Reshaping a nanobody against a DUF3052 protein

The starting design was a 115-residue nanobody modelled against a DUF3052 domain-containing protein from Hyphomicrobiales, lying across a surface of strands, loops and helices. All structures and effects on binding described here were computed estimates, not measurements.

Target sequence: MTTPTELLHRLQIRAGTRLWLINVPQHVAEEITAGAEVEPVSGDSYYDGALACFANPAEVETMVPRILKELPPDGLLWVAYRKGEAGKAAGLTRDRGWDVLEAGGLRPVRNVALDEEWSALRFRPKEMVKAAQGS

Starting nanobody, numbered sequentially rather than by an antibody scheme: QVQLQESGGGLVQAGGSLRLSCAVSGITFSDYIYYWYRQAPGKQRELVAIIVSDSITTYADSAKGRFTISRDNTKNTVYLQMDNLKPEDTAVYYCNAFRALGDYWGQGTQVTVSS

The two are predicted to dock like this:
């Protein structure tokens, strides 16, 4: 039995997950698919989830509706942005640039590093998340 | 201008082999994930293979064990090696390059497998 990578543990991705990879840097893709336990798939096929590395809000606005169209209920959704000044200058941070996801009924629930350059946020449907603002 | 140009199709007897090529220009080759799709007459287009990196590939069930996707980063070219071809593999084969703000398709190359 192959041991999942540290990155897979941080992303809470199970063996056998079919994952639509969008803009994912090659080294990140190699790490999450190590041992052949995560299967990259096309967005035109069934997917259990998606991991998307976004350079700017235009990419988010273009791709999020496409991802959400066929994402299973509470399917795995990780969106990533560049850390620090690069992300800030591009308009994507932990707290900024994700309005289209919130409009789609999702909330961020976890933030992890993919590598030295990228951070990822996990989004889930609001009904799956305990309300932090006094609902 | 982005171009994906497929080549290498043709007529082949069942049991034979073909190698398709997809020459890519106008984009940074390594930034994209590459796909082969096919479409037989009267059928929906279907995924054949995905290449994320030289070591990370995925195949449709119909292609597993017979087809191999690969790429050459120095030539900006994606390949599909098709072995043990069957009449059911007859289709137009398309190359696709994908990322968030780029979804580019070739014109397709015809593969015809005679019995």
């Amino acid at each position: 039995m192959t041991t999942p990578t540290e990155l897979l543990h941080r992303l809470q991705i199970r063996a056998g997950t079919r994952l639509w990879l969008i803009n994912v840097p090659q080294h990140v893709a190699e790490e999450i698919t190590a041992g052949a336990e995560v299967e990259p798939v096309s967005g035109d096929s069934y997917y259990d989830g998606a991991l998307a590395c976004f350079a700017n809000p235009a990419e988010v606005e273009t791709m999020v509706p496409r991802i959400l169209k066929e994402l299973p209920p509470d399917g795995l959704l990780w969106v990533a942005y560049r850390k620090g000044e690069a992300g800030k200058a591009a308009g994507l941070t932990r707290d900024r640039g994700w309005d289209v996801l919130e409009a789609g009924g999702l909330r961020p629930v976890r933030n992890v590093a993919l590598d030295e350059e990228w951070s990822a946020l996990r989004f889930r449907p609001k009904e799956m998340v305990k309300a932090a603002q006094g609902s | 201008q982005v171009q994906l140009q497929e080549s290498g199709g043709g007529l082949v007897q069942a049991g034979g082999s073909l190698r398709l090529s997809c020459a890519v220009s106008g984009i940074t080759f390594s930034d994209y994930i590459y796909y082969w799709y096919r479409q037989a007459p009267g059928k929906q287009r279907e995924l054949v293979a995905i290449i994320v990196s030289d070591s990370i590939t995925t195949y449709a069930d119909s292609a597993k064990g017979r087809f191999t996707i690969s790429r050459d980063n120095t030539k900006n070219t994606v390949y599909l090696q098709m072995d043990n071809l069957k009449p059911e593999d007859t289709a137009v084969y398309y190359c696709n390059a994908f990322r968030a703000l780029g979804d580019y398709w070739g014109q397709g190359t015809q593969v015809t497998v005679s019995s």

The nanobody's CDR3 loop reached from target Trp20 through Asn23 to the helix bearing Glu59, Thr62, Met63 and Arg66. CDR2 covered the helix running from target Gln26 to Thr33 and the strand at Glu39 and Pro40, while CDR1 met target Leu21 and Ser42. From the framework, Tyr37 hydrogen-bonded to target Ser42 and Asp44, and Arg71 to target Gln26. Each candidate carried swaps in the binder and was compared with the current lead, initially this design.

The first candidate combined Tyr35Ile, Thr58Leu and Leu101Phe. Tyr35 had rested on target Ser42, Thr58 had touched target Glu39 and hydrogen-bonded to the Pro40 backbone, and Leu101 had lain against target Glu59 and Thr62. Compared with the current lead, these swaps produced far looser predicted binding. No reliable pose emerged. Leucine's side chain cannot make a hydrogen bond, which may have mattered, but the three effects could not be separated.

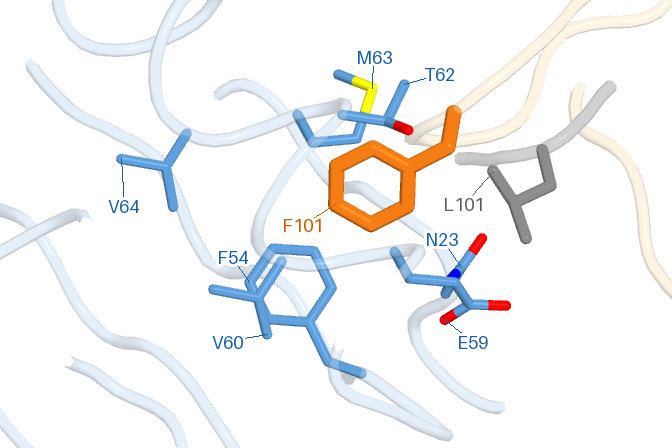
Leu101Phe, overlaid on the earlier pose near target Glu59, Thr62 and Met63, with the old side chain gray, the new one orange and target residues blue. Here and below, any dashes link polar atoms that lie close in one sampled model; some don't hold up in repeat predictions, and the text doesn't count them.

Ile33Phe enlarged a CDR1 residue that had touched target Leu21. With this swap, predicted binding came out about equal to that of the current lead, which was kept. The ring retained Leu21 and reached target Val24, and binder Tyr37 settled against target Asp44. However, binder Ile56 lost target Pro40, and Arg71 lost its bond to target Gln26. The gains and losses apparently cancelled.

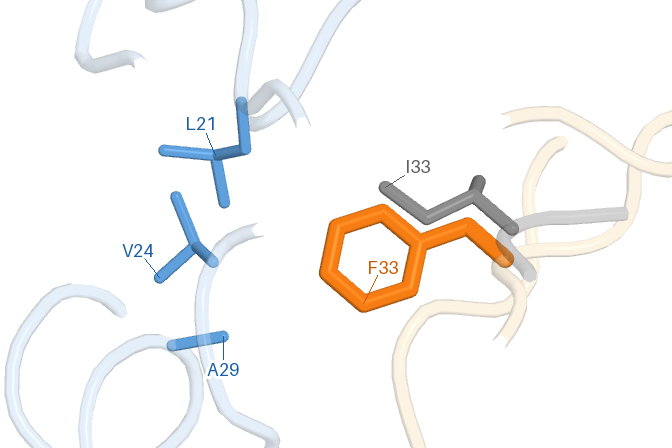
Ile33Phe beside target Leu21, Val24 and Ala29.

Next came Ser55Tyr, Thr58Tyr and Arg99His. Ser55 had only grazed target Glu30, Thr58 had bonded to the target's Pro40 backbone, and Arg99 had leaned on and hydrogen-bonded to target Asn23. Given these swaps, predicted binding dropped sharply. The complex could not be modelled with confidence. Two bulky rings may have crowded CDR2, or histidine may have lacked arginine's reach.

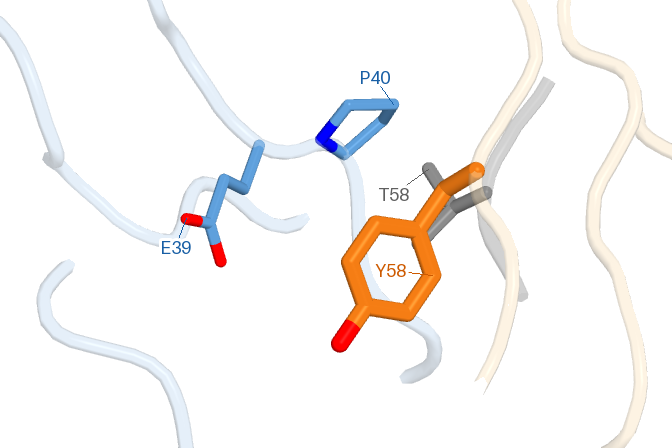
Thr58Tyr beside target Glu39 and Pro40.

Ile33Leu, Ile56Thr and Arg99Leu altered all three loops. Ile33 had met target Leu21, Ile56 had nestled among target Ala29, Glu30, Thr33 and Pro40, and Arg99 had bonded to target Asn23. Against the current lead, the combination produced much looser predicted binding. Its placement was uncertain. Threonine offers less nonpolar surface than isoleucine, and leucine lacks arginine's hydrogen-bond donors, so either loss could have contributed.

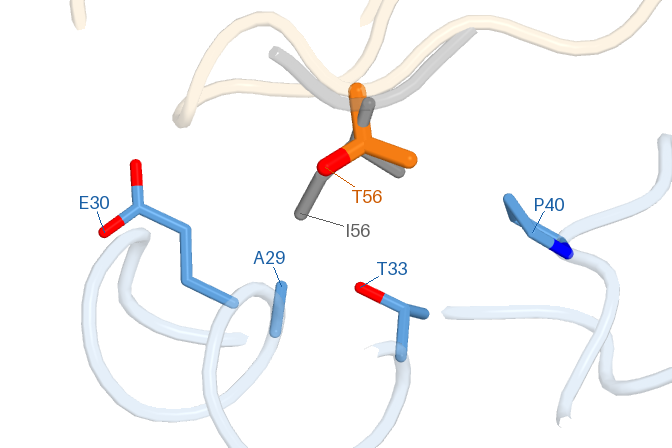
Ile56Thr, overlaid on the earlier pose among target Ala29, Glu30, Thr33 and Pro40.

Asp103Leu replaced the CDR3 residue that had formed a salt bridge with target Arg66. With this swap, computed binding came out far weaker than for the current lead. No dependable pose remained. Leucine both removed the charge pairing and set a greasy group near a charged one, so this site probably preferred a polar side chain.

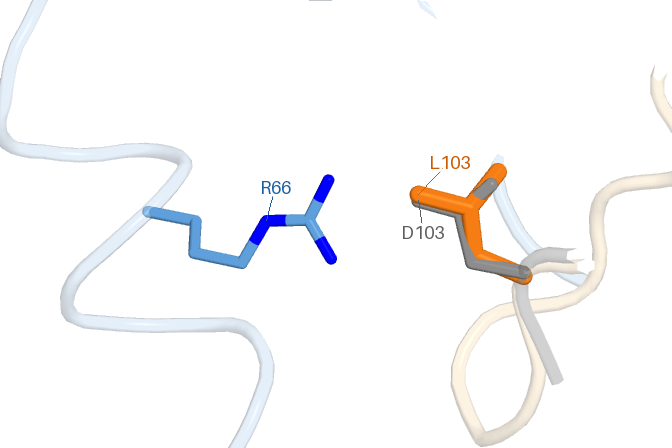
Asp103Leu, overlaid on the earlier pose beside target Arg66.

Another candidate joined Ile56Asn, Arg99His and Asp103Trp. The old residues had, respectively, covered the patch around target Ala29, bonded to target Asn23 and paired with target Arg66. Predicted binding fell steeply. The nanobody found no convincing position. Tryptophan may have repeated the problem of leucine at 103, although the other swaps could also have hurt.

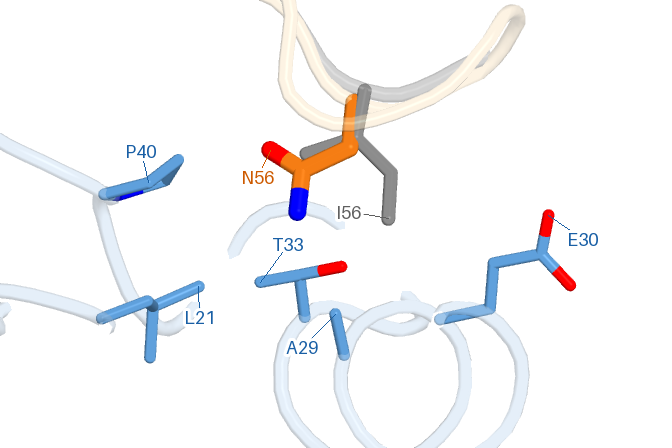
Ile56Asn, overlaid on the earlier pose near target Ala29, Glu30, Thr33 and Pro40.

Thr58Asn changed the residue that had touched target Glu39 and bonded to the Pro40 backbone. Compared with the current lead, it produced tighter predicted binding, and it was carried forward. Asn58 kept the backbone bond but gave up Glu39, and binder Ile50 lost target Ser42. The contacts alone did not explain the gain, though the amide may have met the backbone at a better angle.

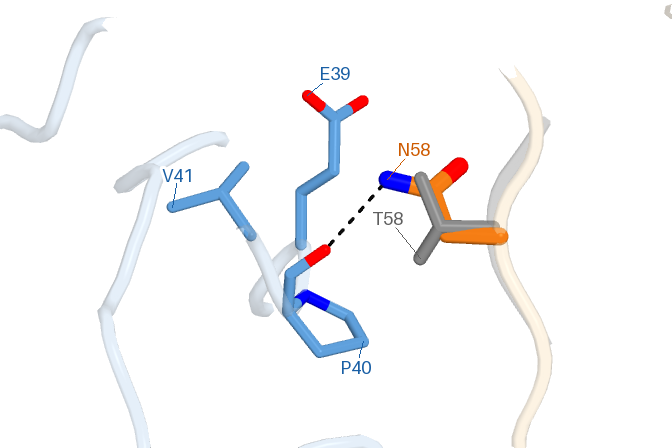
Thr58Asn beside target Glu39, Pro40 and Val41.

Asp31Lys, Ser53Gly and Ala100Tyr followed. Asp31 had no lasting target contact, and Ser53 had touched target Gln26. Ala100 had bonded through its backbone to target Asn23 while sitting against Phe54, Glu59 and Met63. With these swaps, predicted binding came out much weaker than for the current lead. No trustworthy pose resulted. Tyrosine was plausibly too large for alanine's niche, though it was not tested alone.

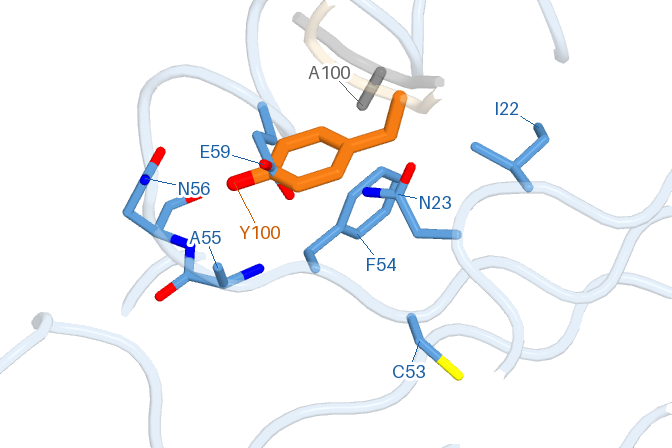
Ala100Tyr, overlaid on the earlier pose near target Asn23, Phe54 and Glu59.

Ser53Gly was then combined with Ser55Pro and Phe98Pro. The serines had touched target Gln26 and brushed Glu30, respectively, while Phe98 had lain against target Trp20, Ile22 and Met63. Given these swaps, modelled binding dropped heavily. The binding arrangement was unresolved. Glycine loosens a backbone and proline constrains it, so both loops may have changed shape, besides the loss of the aromatic ring.

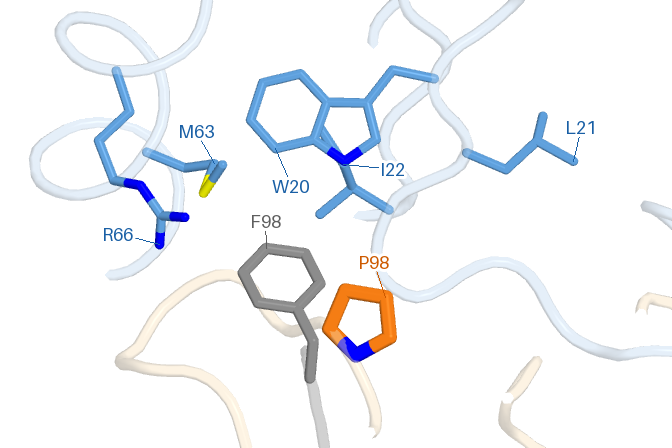
Phe98Pro beside target Trp20, Ile22 and Met63.

Phe98Leu, by itself, changed that same contact with target Trp20, Ile22 and Met63. Relative to the current lead, it produced far looser predicted binding. The model could not place the nanobody reliably. Since leucine is also hydrophobic, the patch probably needed the size and flat face of the ring.

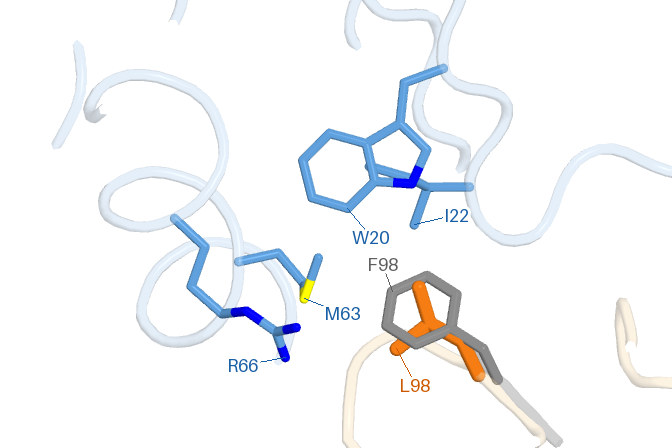
Phe98Leu beside target Trp20, Ile22 and Met63.

Tyr35Met, Asn58Lys and Arg99Glu came together. Tyr35 had touched target Ser42, and Asn58 had bonded to the target's Pro40 backbone. In the current lead, Arg99 lay against target Asn23 and formed a salt bridge with Glu59. With these swaps, predicted binding came out far weaker. No credible pose was found. Reversing the charge at 99 may have repelled Glu59, but the other swaps also disturbed contacts.

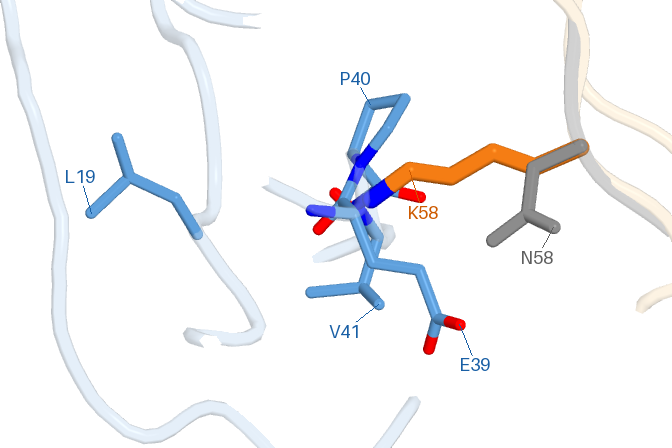
Asn58Lys, overlaid on the earlier pose near target Glu39, Pro40 and Val41.

Ala100Gly removed just the methyl group that had fitted against target Phe54, Glu59 and Met63. Predicted binding dropped greatly. The pose became unreliable. Glycine could in principle keep the backbone bond to target Asn23, so a vacated niche or a floppier loop was the likelier cause.

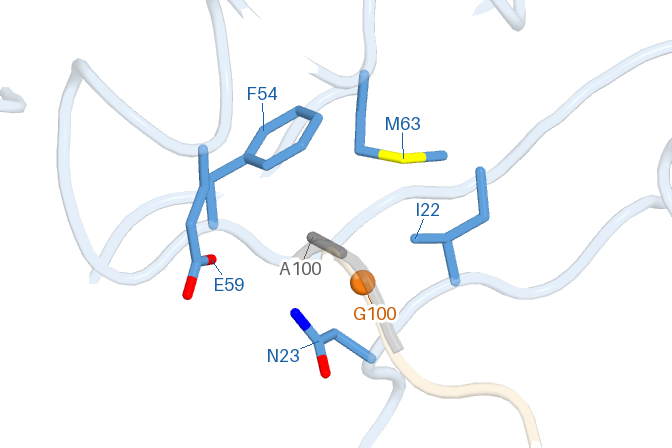
Ala100Gly near target Asn23, Phe54, Glu59 and Met63.

Ser30Tyr, Ser53Thr and Asp54Glu formed the next candidate. Ser30 had made no persistent contact, Ser53 had rested on target Gln26, and Asp54 had only skimmed it. Compared with the current lead, the swaps produced much tighter predicted binding, and all three were carried forward. Tyr30 lay against target Gln26 and hydrogen-bonded to it, including through backbone, while Thr53 touched target Gln26 and Glu30. Glu54 had no stable contact, and binder Arg71 lost its bond to Gln26. A closer grip on this helix probably explained the gain, though no single swap could be credited.

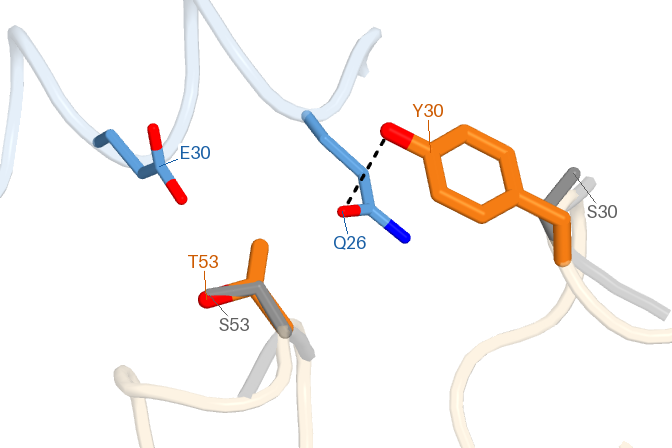
Ser53Thr and Ser30Tyr beside target Gln26 and Glu30.

Tyr30Leu, Ser55Lys and Asp103Gln were then tried. Tyr30 had held target Gln26, Ser55 had grazed target Glu30, and Asp103 by now only brushed target Arg66. With these swaps, predicted binding came out weaker than for the current lead, which stayed in place. Leu30 scarcely reached Gln26, Lys55 and Gln103 remained marginal, and binder Leu101 gained target Ala58. Losing the hold on Gln26 was the most likely cause, although it was not isolated.

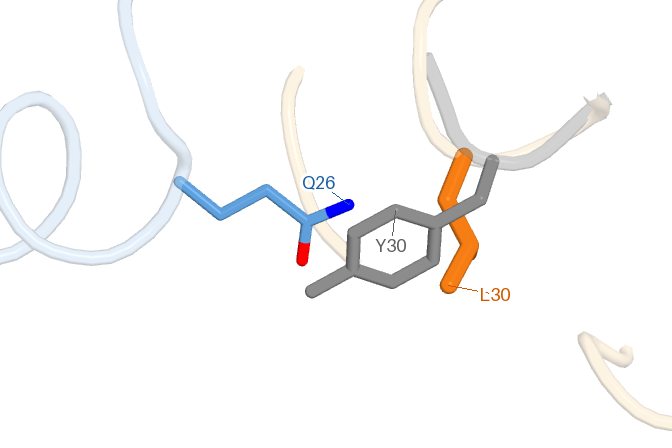
Tyr30Leu beside target Gln26.

Ile33Tyr, Arg99Lys and Ala100Phe changed the residues that had met target Leu21, Asn23, and the niche at Glu59 and Met63, respectively. Given these swaps, computed binding fell sharply. No clear pose survived. Position 33 had accepted a ring before and lysine conserved the charge at 99, so crowding at 100 was the main suspect, though unproven.

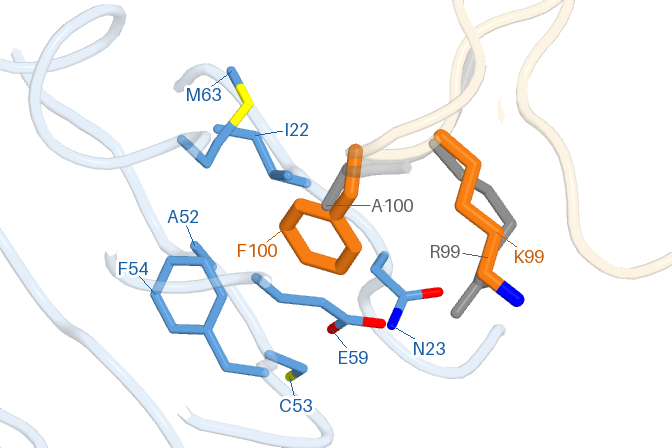
Ala100Phe and Arg99Lys near target Asn23, Phe54, Glu59 and Met63.

The best design overall carried Ser30Tyr, Ser53Thr, Asp54Glu and Thr58Asn. Its interface was modelled with confidence, and its predicted binding was far stronger than at the start.

Final sequence: QVQLQESGGGLVQAGGSLRLSCAVSGITFYDYIYYWYRQAPGKQRELVAIIVTESITNYADSAKGRFTISRDNTKNTVYLQMDNLKPEDTAVYYCNAFRALGDYWGQGTQVTVSS

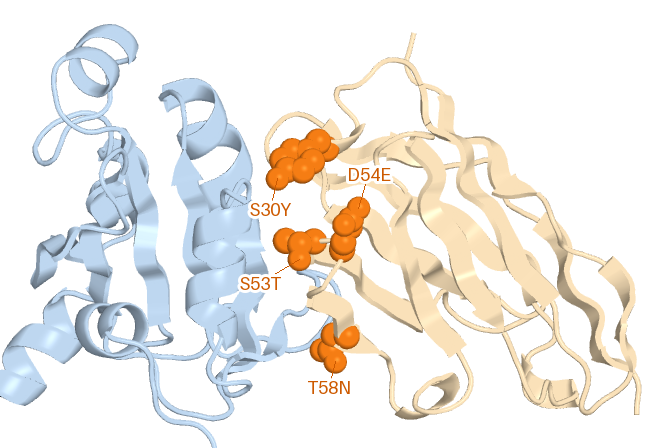
The whole final complex, with the target pale blue, the binder pale orange and the changed side chains as orange spheres.

Against this target, the predictions favored a closely fitted CDR3. Binder position 98 called for phenylalanine against target Trp20, Ile22 and Met63, and position 100 for alanine, with its backbone bonded to target Asn23. Leucine at 98 and glycine at 100 each fared very badly alone. Position 103 seemed best kept polar, even though its salt bridge did not persist.

In the other loops, the predictions favored asparagine at binder position 58 for the target's Pro40 backbone, and tyrosine at 30 together with threonine at 53 around target Gln26. Position 33 accepted either isoleucine or phenylalanine against target Leu21. Binder Tyr35, Ile56, Arg99 and Leu101 were prudent to keep, although they had been changed only in combinations, while Tyr37, Ile50 and Val52 supplied contacts that went untested. The swaps to avoid were those that shrank the side chains at 98 or 100 or made 103 greasy and, less certainly, those that put a ring at 100, a larger side chain than asparagine at 58 or prolines in the contact loops.